# Side-chain changes in a minibinder against a Phytophthora DDE-1 domain-containing protein

The target is a DDE-1 domain-containing protein from Phytophthora, possibly a single domain of it: MTSRYKPVLLKFMSYTYGVEYDSDHAFSMEELLGITPEHICRWMNELAYGNPDPSGDLRPVHHRSTILEFSKKAISAFMPCVNASWDPVAARGNPTRSDAVNKFIKRMKKFEARREGVEPKARRSREFDEFLKSLSLVRS

The starting binder has 72 residues: LDLDRLPPVPPPPPPRGFFERIAAEGRARFSDLARLRRFARHFAAWRDELSPEVAARIRRLIDEGERRLARQ

A model of the two together, with the target as the first chain:
């Protein structure tokens, strides 16, 4: 299980800092402590819409909340203050354990529920598997 | 509905020595134009904290990356 977490962290940090990291890169405390809930939410916006700055009226995909919850857990596992709730005034704690990240995921779940019809479980599983595949260069 | 997206967020403060290490290695790998532009925004926000030599090396890496990725 935890072996799937590092690839998520690599993707997130690459998005955030704008550079590609080697798969074995060990992130420093400085790199991890610079992360805020807003950085995580922006990345989650990219995951949900497929574009960090979509033009027009793009809508999030129904089944993105499962990917977002997995990603929240993955990033959380590497934060220096794993169990500390985020303090937005002091800008300290685990940024995944924040109102901003929780509200973002909650909004995605509400959006998914409002789209009518029950999404097929197989479609959600396939999209999640495709997300996991996108984290690995070995699976081409 | 209209709140399902977040506005652009400035990049985080770089860790100490981030740009200096990249300049010293002489290469920064950019996986796509979006990441390159995020890195460039990060650099622009912190450029004044860098020596002119480091800043010039980073600028060259960004320019080189733009040329490479523009062919995609």
């Amino acid at each position: 299980m935890t072996s799937r977490y590092k690839p998520v962290l690599l993707k997130f940090m690459s998005y955030t800092y704008g550079v590609e990291y080697d798969s074995d890169h060990a992130f420093s405390m400085e790199e991890l402590l610079g992360i805020t809930p807003e950085h995580i939410c922006r990345w989650m916006n990219e995951l949900a819409y497929g574009n960090p700055d979509p033009s027009g009226d793009l809508r999030p995909v129904h089944h993105r909340s499962t990917i977002l919850e997995f990603s929240k857990k993955a990033i959380s596992a590497f934060m220096p203050c794993v169990n500390a709730s985020w303090d937005p005034v002091a800008a300290r704690g685990n940024p995944t354990r924040s109102d901003a990240v929780n509200k973002f995921i909650k909004r995605m779940k509400k959006f998914e529920a409002r789209r009518e019809g029950v999404e097929p479980k197989a479609r959600r599983s396939r999209e999640f598997d495709e997300f996991l595949k996108s984290l690995s260069l070995v699976r081409s | 509905l209209d709140l399902d997206r977040l506005p652009p967020v400035p990049p985080p403060p770089p860790p100490r020595g981030f740009f200096e290490r990249i300049a010293a290695e002489g290469r920064a790998r950019f996986s796509d134009l979006a990441r390159l532009r995020r890195f460039a925004r990060h650099f622009a926000a912190w450029r004044d904290e860098l020596s002119p030599e480091v800043a010039a090396r980073i600028r060259r890496l960004i320019d080189e990356g733009e040329r490479r990725l523009a062919r995609q």

The site centres on target residues 14–22, where a helix ending at Tyr17 runs into a loop, and extends to target Glu30, Glu31, Glu38, His39 and Arg42. Below, target residues are labelled as such; all others belong to the binder.

At the start, the binder's proline-rich loop lies along target Tyr17, Glu30 and His39, and Phe18 in helix 1 also meets target Tyr17. Arg29 pairs its backbone with that of target Glu20, while helix 2 covers target residues 14–19.

All structures and effects described here are computed predictions, and none has been checked by experiment. Each candidate is made from, and compared with, the best design so far, called the template.

1. Pro8→Val/Arg16→Asn gives a predicted loss. In the template's loop, Pro8 only grazes target Arg42, and the backbone of Arg16 hydrogen-bonds to target Glu30. The candidate has no reliable modelled pose. Either change could alter the loop's shape, but their effects cannot be separated.

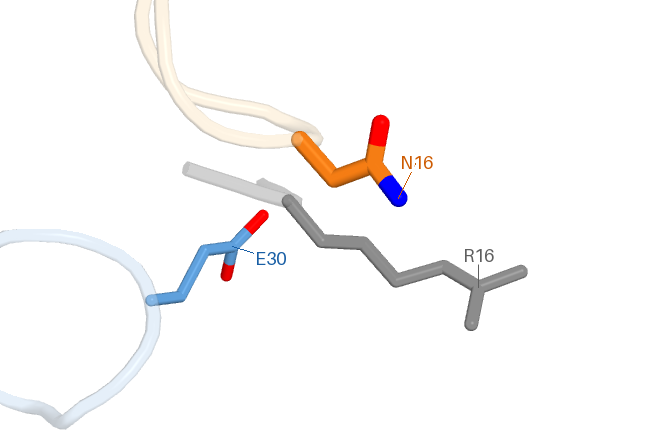
Arg16→Asn beside target Glu30, with the old side chain gray, the new one orange and the target blue. Throughout, dashed lines are the polar contacts of just the one model drawn; the description keeps to bonds found in a majority of the models.

2. Phe18→Ala is also a predicted loss. The ring of Phe18 rests against target Tyr17, and without it the binder cannot be placed with confidence. A methyl group is probably too small to replace this aromatic packing.

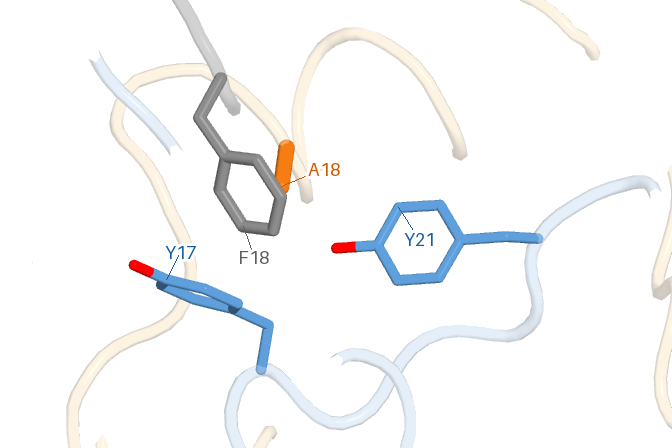
Phe18→Ala with target Tyr17 and Tyr21.

3. Arg38→Leu, in helix 2, brings a large predicted loss. Arg38 lies against target Tyr15 and hydrogen-bonds to its backbone, whereas the leucine candidate has no dependable pose. A bulky, wholly nonpolar side chain may fit poorly beside this stretch of target backbone.

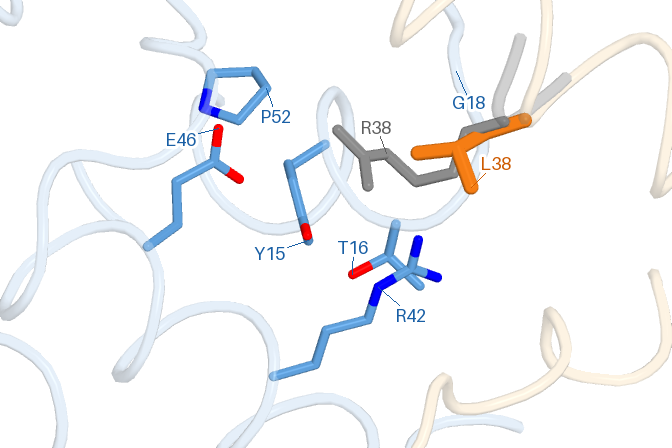
Arg38→Leu with target Tyr15, Thr16, Gly18 and Arg42.

4. For Pro8→Val/Pro12→Ser, the predicted loss is large. Pro12 sits against target Thr16, Tyr17 and His39 in the template, and the candidate's placement is uncertain. Serine gives up both the ring's nonpolar surface and its backbone restraint, a plausible cost, although Pro8 changes too.

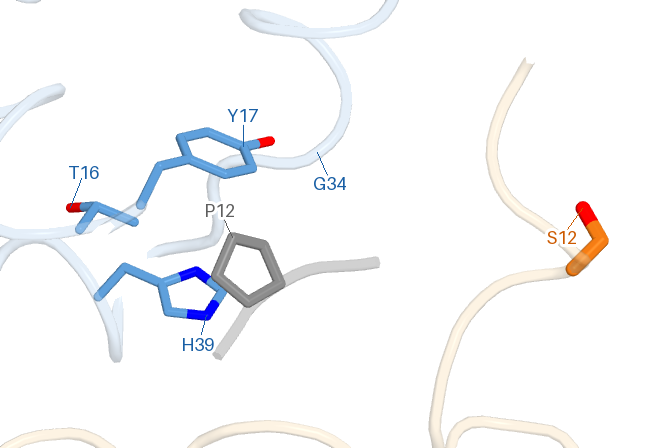
Pro12→Ser, overlaid on the template's pose, with target Thr16, Tyr17 and His39.

5. Arg5→Leu leads to a predicted loss. Arg5, near the start of the chain, has no persistent contact with the target, yet the candidate lacks a reliable pose. The contacts do not explain this result.

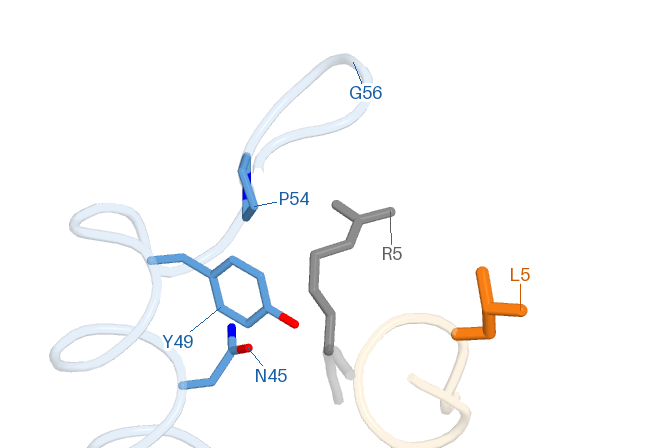
Arg5→Leu, overlaid on the template's pose, with target Asn45, Tyr49 and Pro54.

6. A large predicted loss follows Phe39→Asn. From helix 2, Phe39 covers target Gly18 and Val19; with asparagine, no convincing complex emerges. Glycine leaves the backbone accessible and valine is hydrophobic, so this patch probably suits a broad ring better than a small amide.

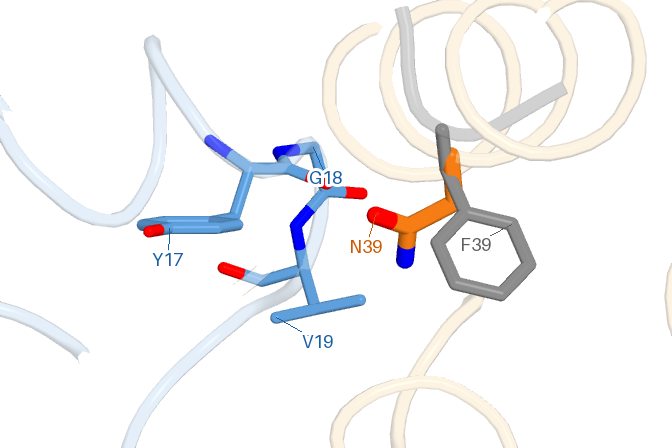
Phe39→Asn, overlaid on the template's pose, with target Tyr17, Gly18 and Val19.

7. Pro13→Gly/Asp32→Asn produces a large predicted gain and becomes the template. Position 13 only brushes the target before and after, and position 32 has no lasting contact in either form. The pose shifts, however: Pro12 leaves target Thr16 and Tyr17 for target Thr36, Pro14 settles on target Tyr17, and Arg27 forms a salt bridge with target Asp22. Glycine may let the loop reseat, and asparagine removes a negative charge from a binder facing an acidic site, but neither change is tested alone.

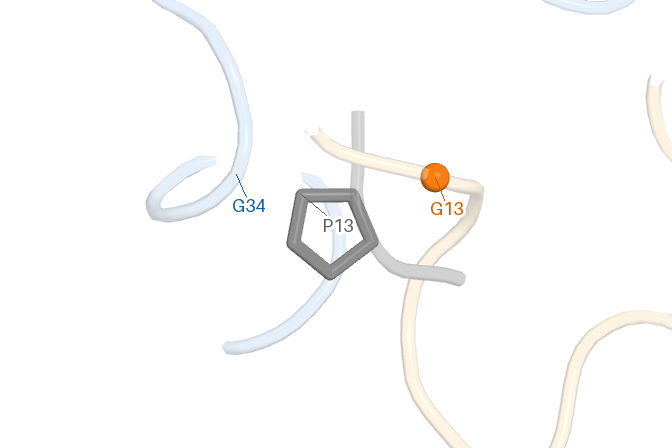
Pro13→Gly with target Gly34.

8. Arg38→Thr yields a predicted gain and is carried forward. In the template, Arg38 touches target Tyr15 and Thr16 and bonds to the former's backbone, but also sits near the like-charged target Arg42. Threonine instead lies against target Tyr17 and Gly18, so that hydrogen bond is dispensable. Charge relief may help, but leucine also removed the charge and lost on the earlier template, suggesting that threonine's small size or polarity matters.

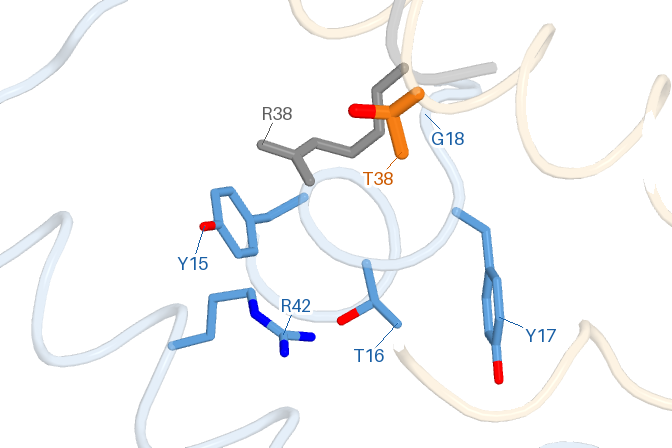
Arg38→Thr with target Tyr15, Tyr17, Gly18 and Arg42.

9. Arg29→His leaves the prediction essentially unchanged, and the template stays. Histidine keeps the packing and backbone pairing with target Glu20. The salt bridge from this position to target Asp22 disappears, perhaps offset by a new one between Arg35 and target Glu20. A backbone-to-backbone bond needs no particular side chain, which may explain the tolerance.

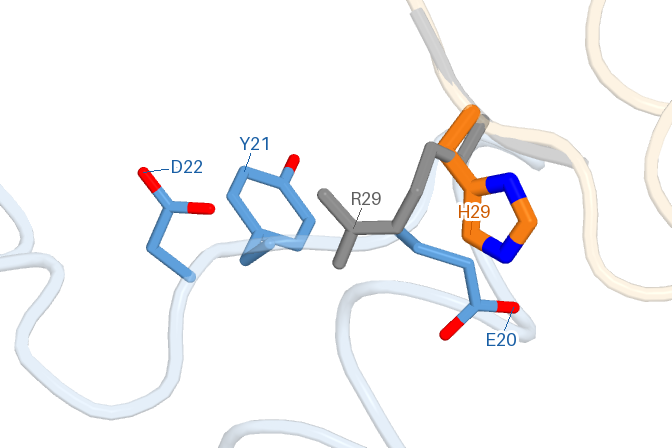
Arg29→His with target Glu20, Tyr21 and Asp22.

10. Phe18→Asn causes a large predicted loss. Asparagine hydrogen-bonds to target Glu31 but abandons the ring's contacts with target Tyr17 and Val19. Pro15 and Thr38 also come away from target Tyr17, and Pro12 from target His39. Together with the alanine result, this suggests that a large hydrophobic group here supports the surrounding interface in a way that new polar contacts cannot.

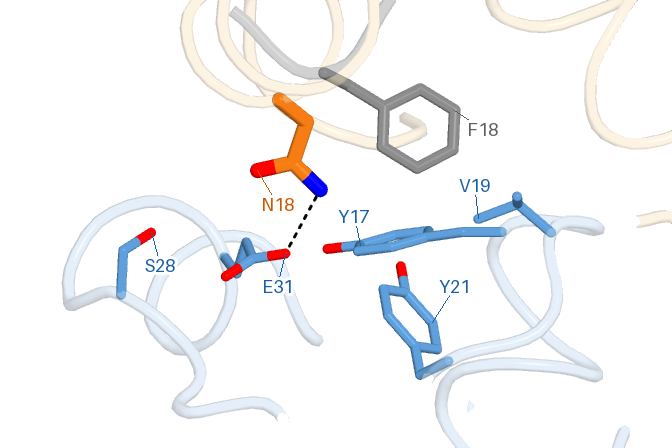
Phe18→Asn with target Tyr17, Val19 and Glu31.

11. With Pro14→Trp/Arg35→Tyr, the result is a large predicted loss. The template has Pro14 against target Tyr17 and Arg35 against target Tyr15 and Gly18, while the candidate has no trustworthy pose. Either aromatic replacement may be hard to accommodate, and the pair does not show which.

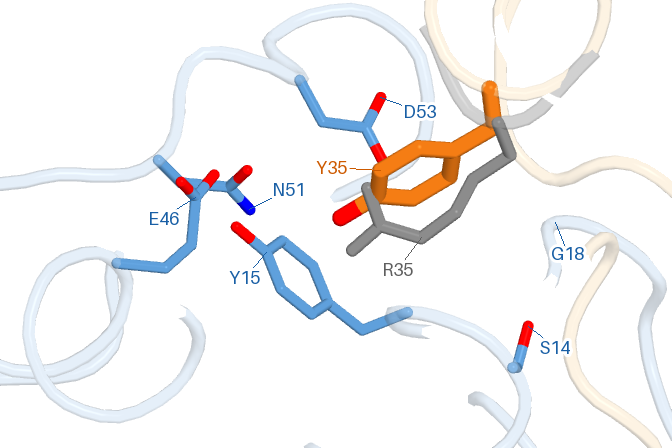
Arg35→Tyr, overlaid on the template's pose, with target Ser14, Tyr15 and Gly18.

12. Ser31→Lys is predicted to be neutral and is not kept. Both loop residues touch target Glu20, but lysine loses serine's hydrogen bond to it and brings a positive charge near target Lys11. These apparent drawbacks seem to matter little here.

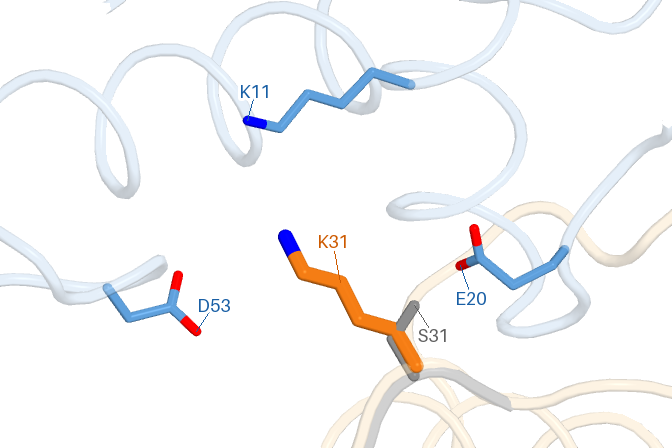
Ser31→Lys with target Lys11, Glu20 and Asp53.

13. Pro14→Val alone gives a large predicted loss. Proline rests on target Tyr17, whereas valine makes no stable contact and the binder adopts a different pose. Because valine is also small and nonpolar, the ring's shape or its backbone restraint is probably what counts, consistent with the loss in candidate 11.

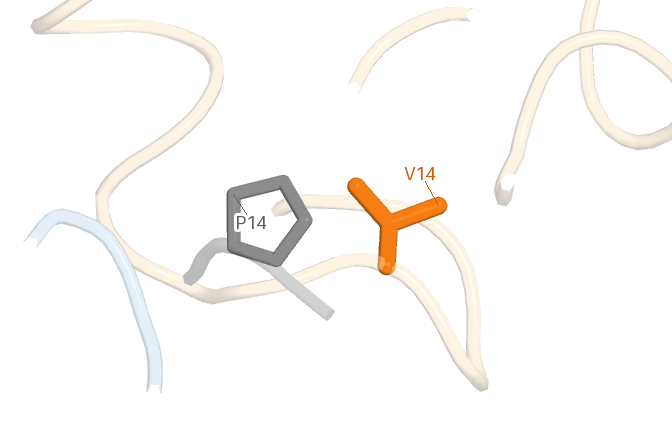
Pro14→Val, with the old binder overlaid on the new pose and no target residue near enough to draw.

14. Ile22→Lys, in helix 1, registers a predicted loss. Lysine still reaches target Val19, as isoleucine does, but Phe18 no longer touches that residue. The branched hydrocarbon may hold this small hydrophobic cluster together better than a flexible, charged chain.

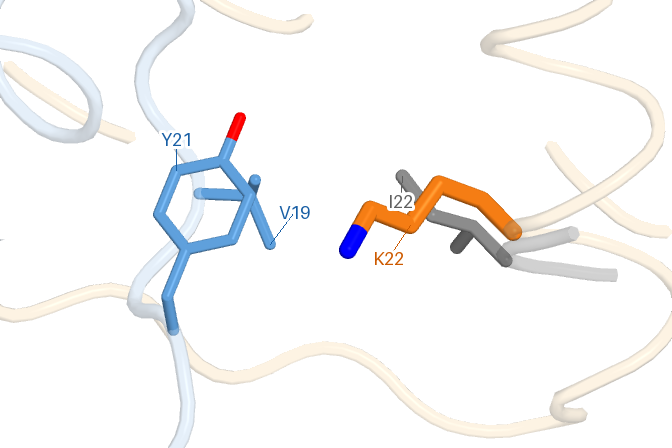
Ile22→Lys with target Val19 and Tyr21.

15. Asn32→Ile results in a large predicted loss. Asn32 has no consistent partner on the target, so contacts do not account for the candidate's uncertain pose. One possibility is that the loop before helix 2 needs a conformation that asparagine and aspartate adopt more readily than isoleucine.

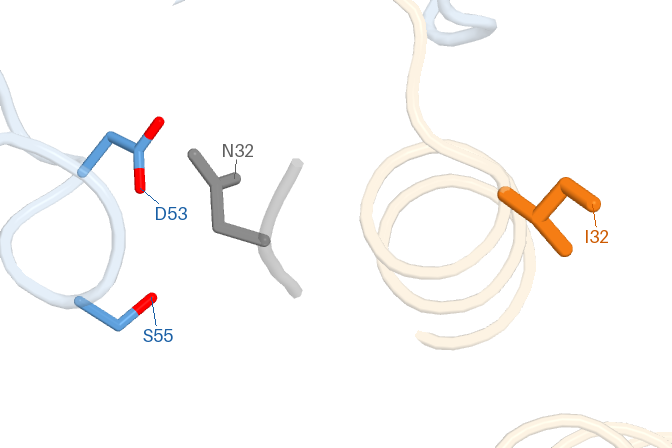
Asn32→Ile, overlaid on the template's pose, with target Asp53 and Ser55.

16. Pro11→Leu delivers a predicted gain and is retained. Proline only skims target Arg42, while leucine fits against target Glu38, His39 and Arg42. Its longer side chain probably covers the histidine ring and the hydrocarbon portions of the charged residues, apparently outweighing a new approach of Arg41 to the like-charged target Arg42.

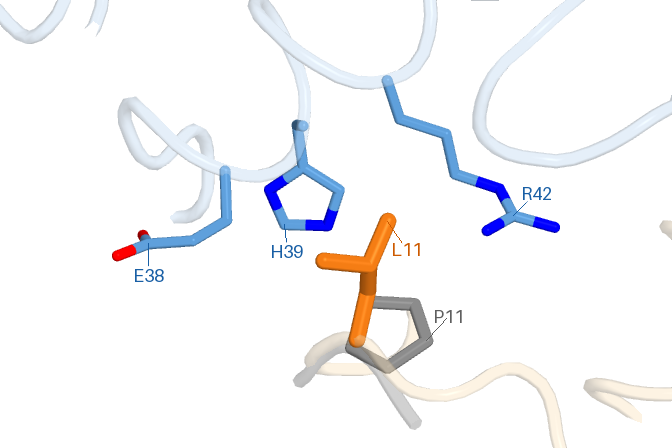
Pro11→Leu with target Glu38, His39 and Arg42.

The best design is candidate 16, which carries Pro11→Leu/Pro13→Gly/Asp32→Asn/Arg38→Thr and shows a large predicted gain over the start, with a confidently modelled interface: LDLDRLPPVPLPGPPRGFFERIAAEGRARFSNLARLRTFARHFAAWRDELSPEVAARIRRLIDEGERRLARQ

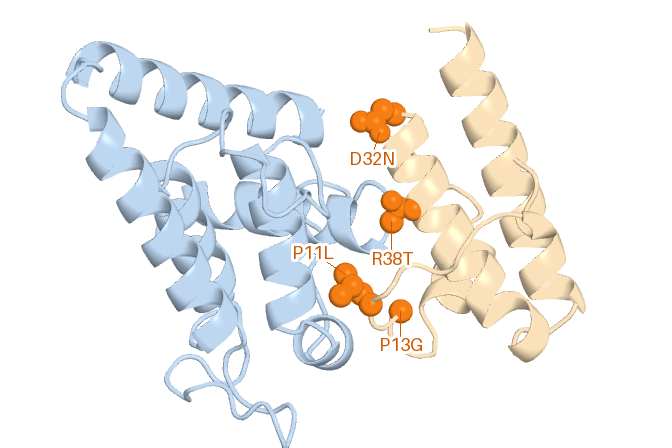
The final complex, with the target pale blue, the binder pale orange and the side chains that differ from the start as orange spheres.

Against this target, the predictions favor a binder that surrounds target Tyr17, Gly18 and Val19 with rings and nonpolar surface: proline at 14, phenylalanine at 18 and 39, and isoleucine at 22, with a compact threonine at 38. They also favor leucine at 11, reaching the target helix around His39, and Gly13 with Asn32, which are supported as a pair. Polar contacts complete the modelled interface, with Arg21, Arg27 and Arg29 forming salt bridges to the acidic target residues Glu31, Asp22 and Glu20, although position 29 tolerates histidine and nearby position 31 tolerates lysine.

The predictions disfavor small or polar replacements for the two phenylalanines, loss of the proline at 14, lysine at 22, and leucine at 38. They also argue against adding hydrophobic side chains at positions 5 and 32, which have no steady contact with the target.